# Reading a minibinder's interface with a Vogesella chalcone isomerase family protein

The surface this binder covers has a mixed character: strands bearing aromatic and aliphatic side chains, bordered by helices and loops rich in charged residues. It belongs to a chalcone isomerase family protein from Vogesella, and the binder is a helical miniprotein of 64 residues.

Target sequence: MALPAELNGLQLRGQGTLRWFGFKLYDSALYTPAAQPFQWARPFALEIRYARSIAGAKLVETSLEEMLRYGMPERSRTAWAEHMRRAFPDVQEGDVLLGAMDGAVVRFWLNGRLTHRIDDPLFGQLFFRIWLDPASRAPAVREQLLGGRG

Starting binder sequence: SNLPDTPEFRRLREVIVAVFRAIKRAKEDGAPRERLRELRGSARYVAALLVTDEQLEEFRRMAQ

Here is the predicted structure of the unmutated complex.
Amino acid sequence: MALPAELNGLQLRGQGTLRWFGFKLYDSALYTPAAQPFQWARPFALEIRYARSIAGAKLVETSLEEMLRYGMPERSRTAWAEHMRRAFPDVQEGDVLLGAMDGAVVRFWLNGRLTHRIDDPLFGQLFFRIWLDPASRAPAVREQLLGGRG
Amino acid sequence: SNLPDTPEFRRLREVIVAVFRAIKRAKEDGAPRERLRELRGSARYVAALLVTDEQLEEFRRMAQ
């Protein structure tokens, strides 16, 4: 599946699967410029293909809890929750939620349709740490996303 | 709001209850506070994505 046109130049860097006691939650893929090693200062995209239905409100709640671990300012909580409510509709098995960061801008798509745009680089830096920080709660997925390829 | 009664959901419920019971037992056995915090955080992170808040609370009560 081709990425949205806004993400031309991003190529597959690595793929991971989140499982818990054999229960698959999702497959994920990280895209970087020319499939180069991940860098926070360069554009990137993270794709999640869900293996089961999850309420959008659950995606928001769990994301907020994780971003708090990475230092979300309390004053940002209400605004960031609202951003994520707009970005994350309910998902069904097979749905693809794509998030991308390019400089100060974060965009989300559901199944190729743009759901929300956020002009707040701190949001993006903390949101994508959920998967990409060394302290991620899913370290095997993080290693798989970062690829280790060349 | 109705809970599915599939074999997969029953297994998920059994696993979540077992995880909460294991955390309770580790606390009773004197596991370090940091270890308990890690176990609880990891369990809540993934379980919260798999079940509703109401189901998670029910399963936690079942593990008491």

All structures and binding outcomes here are computed predictions rather than measurements. Each trial alters the working design, meaning the best binder up to that point.

## Leu49→Phe

Problem: Leu49, on the binder's second helix, touches target Leu25, Ile54 and Thr62. Is the Leu49→Phe variant predicted to outperform the starting design at binding?

Solution: Yes, it outperforms and becomes the working design. Phe49 keeps target Leu25 and Ile54 and exchanges Thr62 for Tyr26 and Tyr50. Binder Tyr45 and Ala48 also gain contact with target Thr62 and Lys58, respectively. The ring probably fills this partly aromatic pocket more fully.

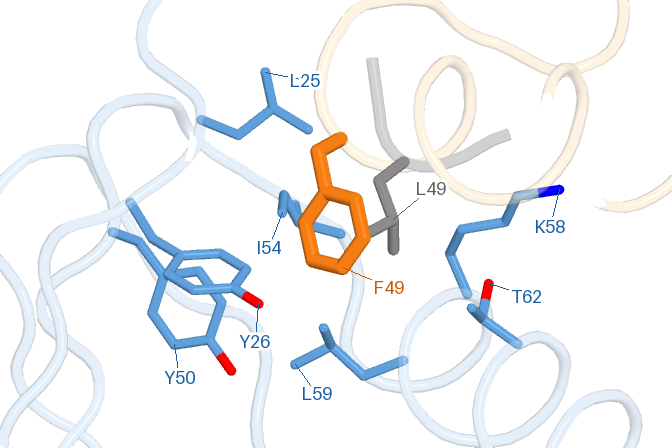
Leu49→Phe, with the old side chain gray, the new one orange, and target residues including Leu25, Tyr26, Tyr50 and Ile54 blue. Here and below, any dashes link polar atoms that lie close in one sampled model; the text goes by what most predictions agree on, which may be fewer bonds.

## Val19→Phe

Problem: Val19, on the binder's first helix, rests against target Trp20 and Phe21. Is the Val19→Phe variant expected to be a poorer binder than the working design?

Solution: Yes, a poorer binder. Phenylalanine meets the same rings, while binder Tyr45 loses target Thr62. The added bulk finds no new partner and may shift the binder.

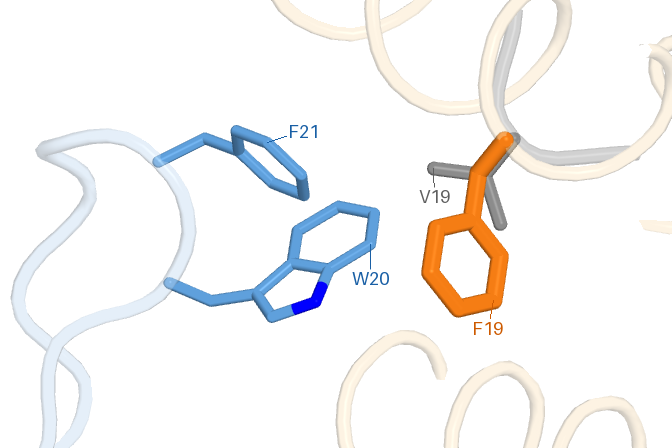
Val19→Phe beside target Trp20 and Phe21.

## Leu50→Phe

Problem: Binder Leu50, on the second helix, sits among target Trp20, Phe23, Leu25 and Arg52. Is the Leu50→Phe variant predicted to be the better binder here?

Solution: No, it is predicted worse. The ring keeps those neighbours and binder Phe49 gains target Thr62, but binder Val19, Tyr45 and Val46 lose target Trp20, Thr62 and Leu25, respectively. A ring here seems to fit at the expense of the surrounding packing.

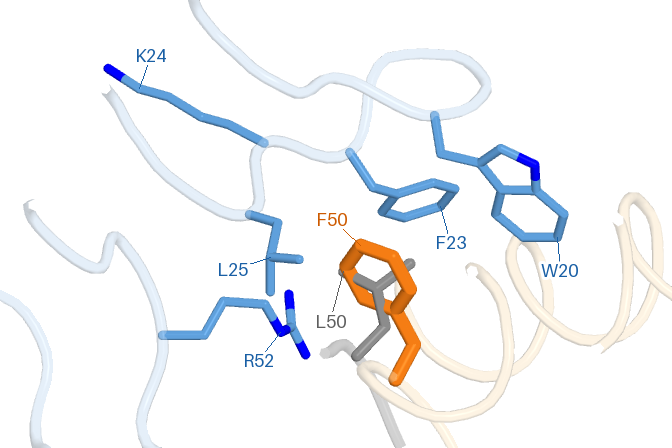
Leu50→Phe among target Trp20, Phe23, Leu25 and Arg52.

## Glu38→Ala

Problem: Glu38, on the binder's second helix, forms salt bridges with target Arg69 and Arg137, plus a backbone hydrogen bond to Arg137. Would Glu38→Ala be expected to mature affinity?

Solution: No, it erodes predicted affinity. Alanine makes no lasting contact. Binder Gly41 gains a backbone hydrogen bond to target Arg137, but binder Ser42 loses its bond there, and Phe49 leaves target Tyr26 and Tyr50. The acid likely anchors this positively charged edge.

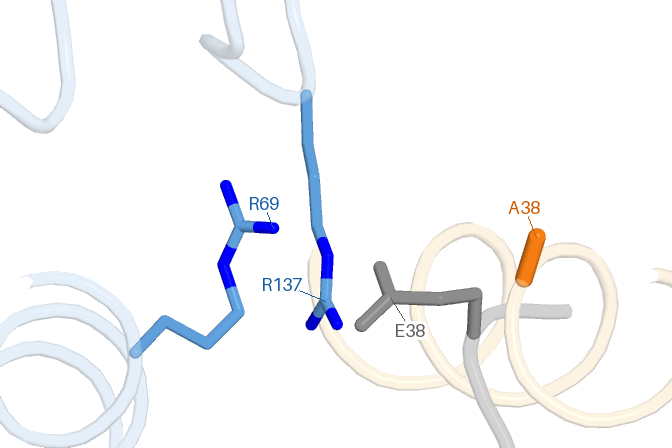
Glu38→Ala with target Arg69 and Arg137.

## Tyr45→Val

Problem: Binder Tyr45 reaches from the second helix to target Thr62, Glu66 and Arg137. Does the Tyr45→Val variant outperform the working design in modelled binding?

Solution: No, it underperforms. Valine has no stable partner, binder Ser42 loses its hydrogen bond to target Arg137, and binder Val46 loses target Leu25. In this setting, the shorter side chain seems to leave space that nothing else fills.

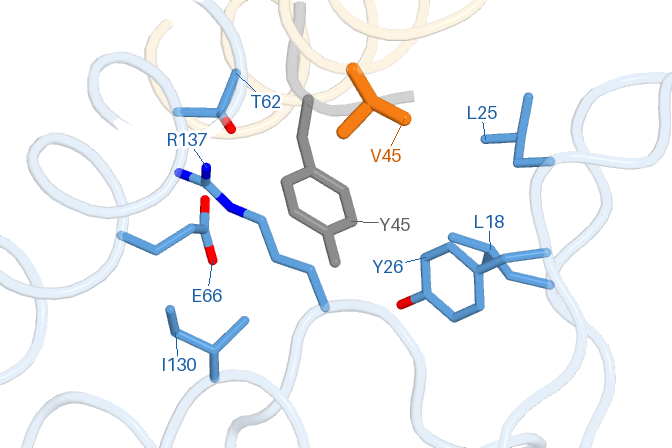
Tyr45→Val with target residues including Thr62, Glu66 and Arg137.

## Leu12→Ile

Problem: Leu12, on the binder's first helix, leans on target Phe23. Is the Leu12→Ile variant predicted to be a poorer binder than the working design?

Solution: No, it is predicted to bind better, and Ile12 joins Phe49 in the working design. Isoleucine touches the same target ring, so the contacts do not explain the gain.

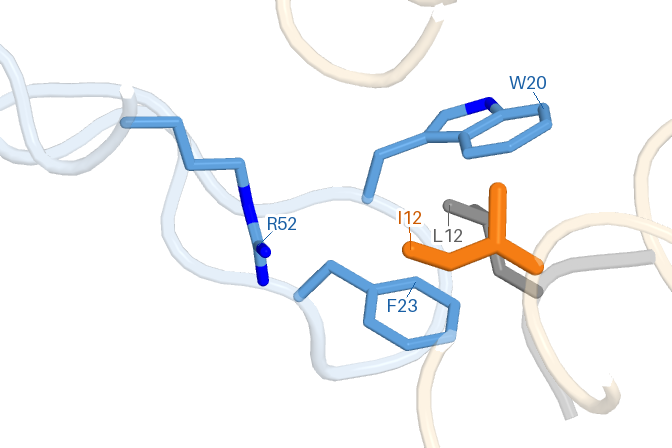
Leu12→Ile near target Trp20, Phe23 and Arg52.

## Ile12→Phe

Problem: Binder Ile12 now lies against target Phe23. Is the Ile12→Phe variant predicted to be the better binder?

Solution: No, it is predicted far worse. The binder cannot be placed reliably on the target, so there are no contacts to interpret. The ring may simply be too large for this position.

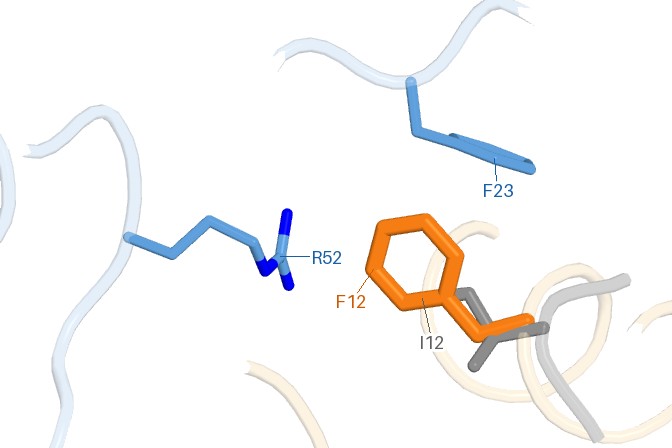
Ile12→Phe with target Phe23 and Arg52.

## Leu50→Phe alongside Ile12

Problem: With Ile12 in place, binder Leu50 still touches target Trp20, Phe23, Leu25 and Arg52. Would Leu50→Phe now mature predicted affinity?

Solution: No, it erodes it sharply. Phe50 loses target Leu25, binder Tyr45 and Phe49 lose target Tyr26, and binder Val19 loses target Trp20, although binder Glu8 gains target Phe23. Again, the ring appears to unsettle its neighbours.

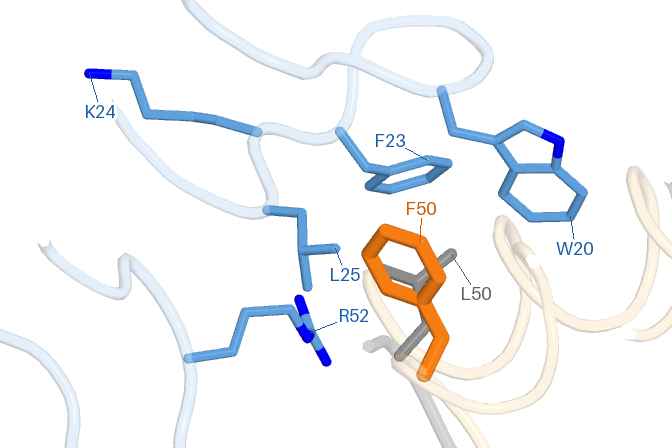
Leu50→Phe with target Trp20, Phe23, Leu25 and Arg52.

## Arg11→Val

Problem: Arg11, on the binder's first helix, lies against target Phe23. Is the Arg11→Val variant expected to outperform the working design?

Solution: No, it underperforms. Valine still touches target Phe23, as binder Glu8 now does, but binder Leu50 loses that ring and Val19 loses target Trp20 and Phe21. Valine's weaker preference for helices may alter how this helix sits.

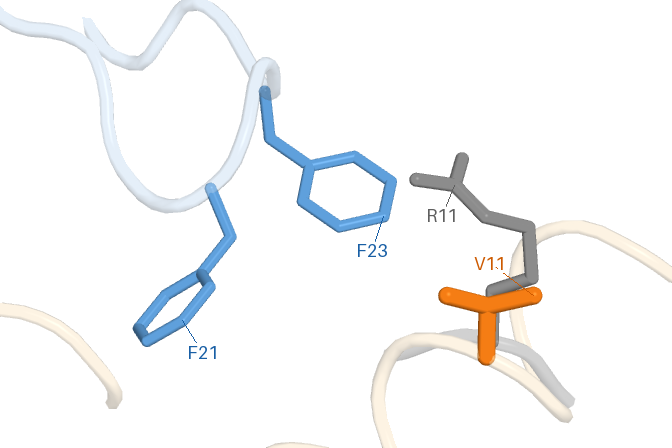
Arg11→Val near target Phe21 and Phe23.

## Gly41→Glu

Problem: Gly41, on the binder's second helix, only grazes target Arg137. Is the Gly41→Glu variant modelled as a poorer binder than the working design?

Solution: Yes, a far poorer one. Glu41 forms a salt bridge with target Arg137, but binder Glu38 loses its bridge to target Arg69, and binder Tyr45 its hydrogen bond to target Tyr26. The new pairing probably disrupts an existing polar network.

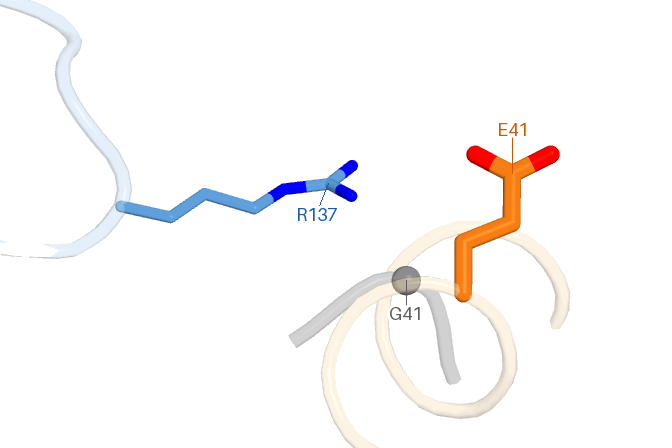
Gly41→Glu beside target Arg137.

## Ile12→Tyr

Problem: Binder Ile12 offers target Phe23 a compact, branched side chain. Is the Ile12→Tyr variant predicted to bind better?

Solution: No, it is predicted far worse. Tyrosine touches target Phe23 and Arg52 and hydrogen-bonds to the arginine, so the contacts alone do not explain the drop. Taken with phenylalanine, it suggests that aromatic bulk suits this position poorly.

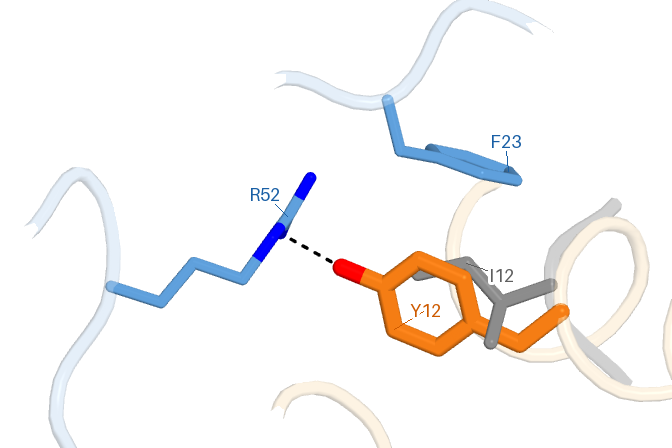
Ile12→Tyr with target Phe23 and Arg52.

## Gly41→Glu/Ser42→Pro

Problem: Binder Gly41 brushes target Arg137, and binder Ser42 hydrogen-bonds to it. Would Gly41→Glu/Ser42→Pro be expected to mature affinity?

Solution: No, predicted affinity falls. Glu41 pairs with target Arg137 but lies near the like charge of target Glu65, while Pro42 scarcely reaches Arg137. Binder Glu38 loses its salt bridges, and Tyr45 its bond to target Tyr26. Repulsion and proline's strain on the helix may both contribute.

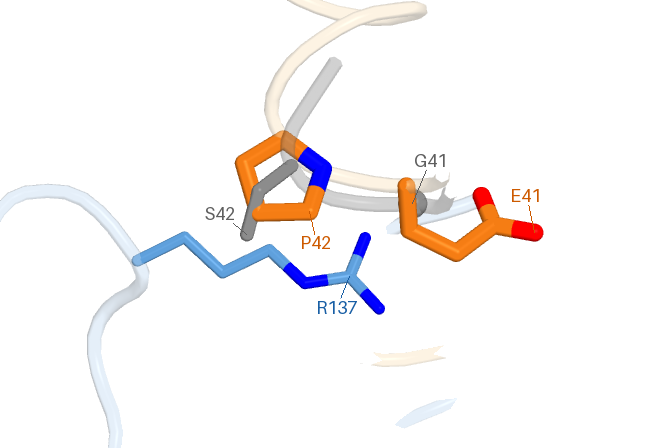
Gly41→Glu/Ser42→Pro beside target Arg137.

## Phe49→Asn

Problem: Binder Phe49 nestles against target Leu25, Tyr26 and Ile54. Does the Phe49→Asn variant outperform the working design in computed binding?

Solution: No, it underperforms by a wide margin, and no dependable bound arrangement emerges. A small polar amide is probably a poor substitute for either leucine or phenylalanine in this hydrophobic pocket.

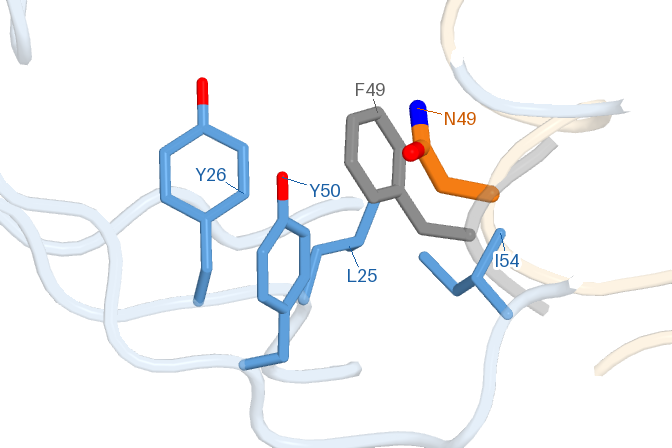
Phe49→Asn with target Leu25, Tyr26, Tyr50 and Ile54.

## Glu8→Trp

Problem: Glu8, early in the binder's first helix, forms a salt bridge with target Arg52. Is the Glu8→Trp variant predicted to be a poorer binder than the working design?

Solution: Yes, much poorer. Tryptophan lies against target Phe23 and Arg52, but the salt bridge is gone. The added surface apparently cannot replace the charge pairing.

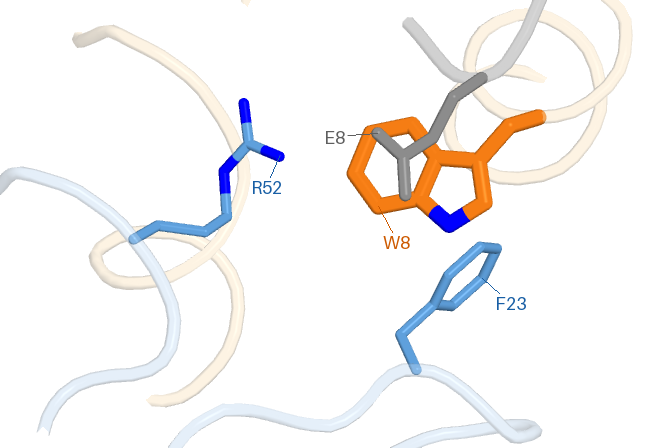
Glu8→Trp near target Phe23 and Arg52.

## Tyr45→Val/Val46→His

Problem: Binder Tyr45 hydrogen-bonds to target Tyr26 and touches Thr62, Glu66 and Arg137, while binder Val46 meets target Trp20 and Leu25. Is the Tyr45→Val/Val46→His variant predicted to be the better binder here?

Solution: Yes, it is predicted far better, and both changes enter the working design. Val45 retains only target Glu66, while His46 adds target Leu18 to Trp20 and Leu25. Binder Val15, Ala47 and Phe49 gain target Phe23, Trp20 and Arg52, respectively.

Tyr45→Val alone fares worse in an earlier design, which points to His46 or to the combination. Perhaps histidine reaches further across the strands while its smaller neighbour lets the helix settle.

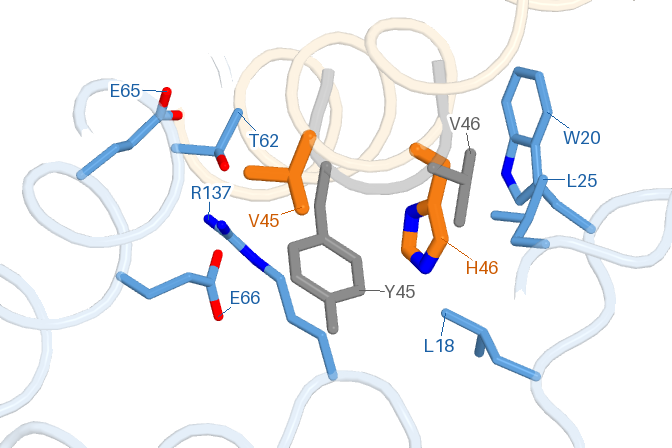
Tyr45→Val/Val46→His with target residues including Leu18, Trp20, Leu25 and Glu66.

## Glu8→Ile

Problem: Binder Glu8 still pairs with target Arg52. Would Glu8→Ile be predicted to mature affinity?

Solution: No, it erodes modelled affinity. Isoleucine touches target Phe23 instead, and binder Phe49 loses target Arg52. As with tryptophan, hydrophobic contact seems a poor exchange for the salt bridge.

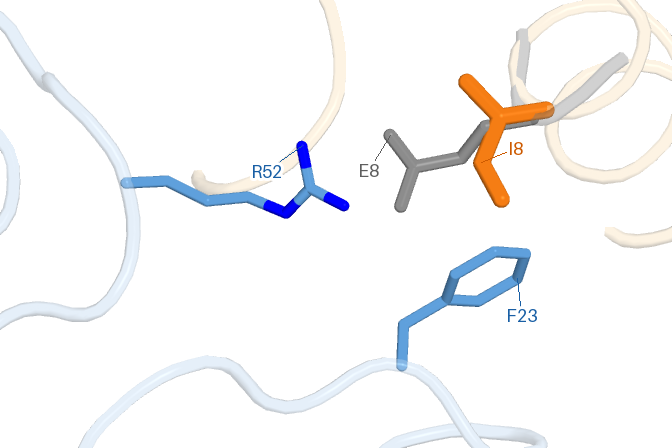
Glu8→Ile near target Phe23 and Arg52.

## Glu8→Gln/His46→Leu

Problem: Binder Glu8 bridges to target Arg52, and binder His46 covers target Leu18, Trp20 and Leu25. Is the Glu8→Gln/His46→Leu variant expected to outperform the working design?

Solution: No, it greatly underperforms. Neutral Gln8 only skims target Phe23 and Arg52, Leu46 keeps just target Trp20, and binder Val15 loses that tryptophan. Lost charge and reduced strand coverage are both plausible causes, and this trial cannot separate them.

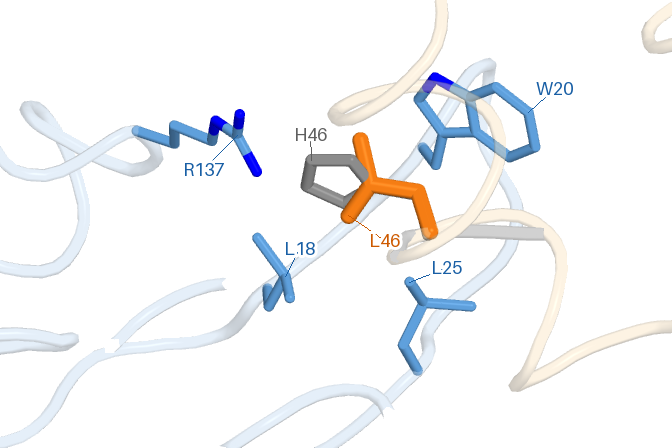
His46→Leu with target Leu18, Trp20, Leu25 and Arg137.

## Leu50→Tyr

Problem: Binder Leu50 remains among target Trp20, Phe23, Leu25 and Arg52. Is the Leu50→Tyr variant computed to be a poorer binder than the working design?

Solution: Yes, far poorer. The new tyrosine hydrogen-bonds to the backbone of target Phe23 but loses Leu25. Binder Val15, Val19 and His46 also lose target Phe23, Trp20 and Leu25, respectively. Like phenylalanine, it probably crowds a site that leucine fits.

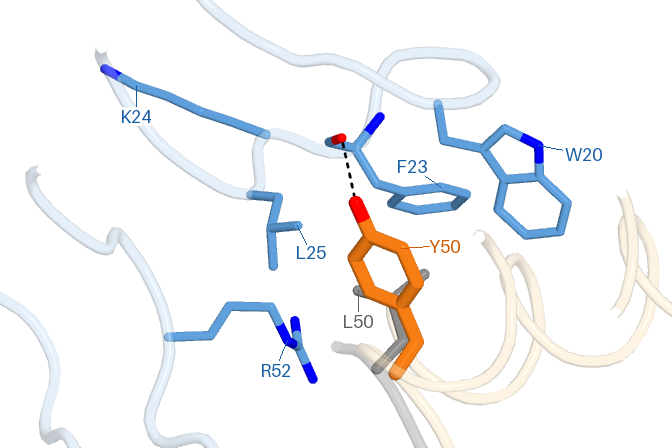
Leu50→Tyr among target Trp20, Phe23, Leu25 and Arg52.

## What this target wants from a binder

The best design overall carries Leu12→Ile/Tyr45→Val/Val46→His/Leu49→Phe. It is predicted to bind far better than the start, with a confidently modelled interface.

Final binder sequence: SNLPDTPEFRRIREVIVAVFRAIKRAKEDGAPRERLRELRGSARVHAAFLVTDEQLEEFRRMAQ

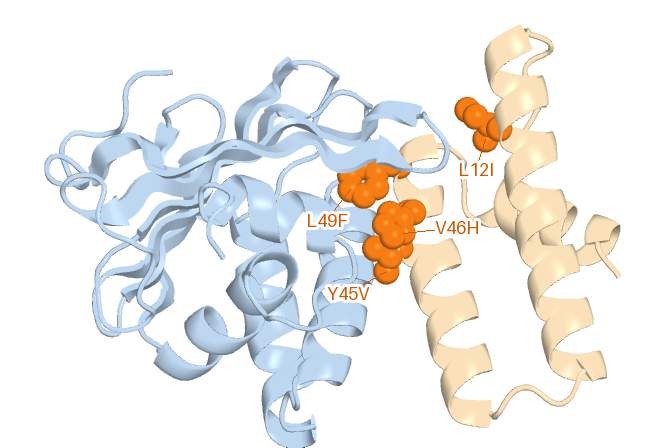
The whole final complex, with the target pale blue, the binder pale orange, and side chains that differ from the start as orange spheres.

The predictions favor a closely fitted core on the binder's second helix. Phenylalanine at 49 suits the pocket formed by target Leu25, Tyr26, Tyr50 and Ile54, whereas binder position 50 prefers leucine. Histidine at 46, paired with valine at 45, spans target Leu18, Trp20 and Leu25. On the first helix, the favored residues are Arg11 and Ile12 against target Phe23, and a compact Val19 against target Trp20 and Phe21.

Around that core, the predictions favor acids facing arginines: binder Glu8 with target Arg52, and binder Glu38 with target Arg69 and Arg137. They disfavor removing those acids, adding glutamate at binder position 41, putting a small polar residue at 49, or placing aromatic rings at 12, 19 or 50, even where a new hydrogen bond or salt bridge forms.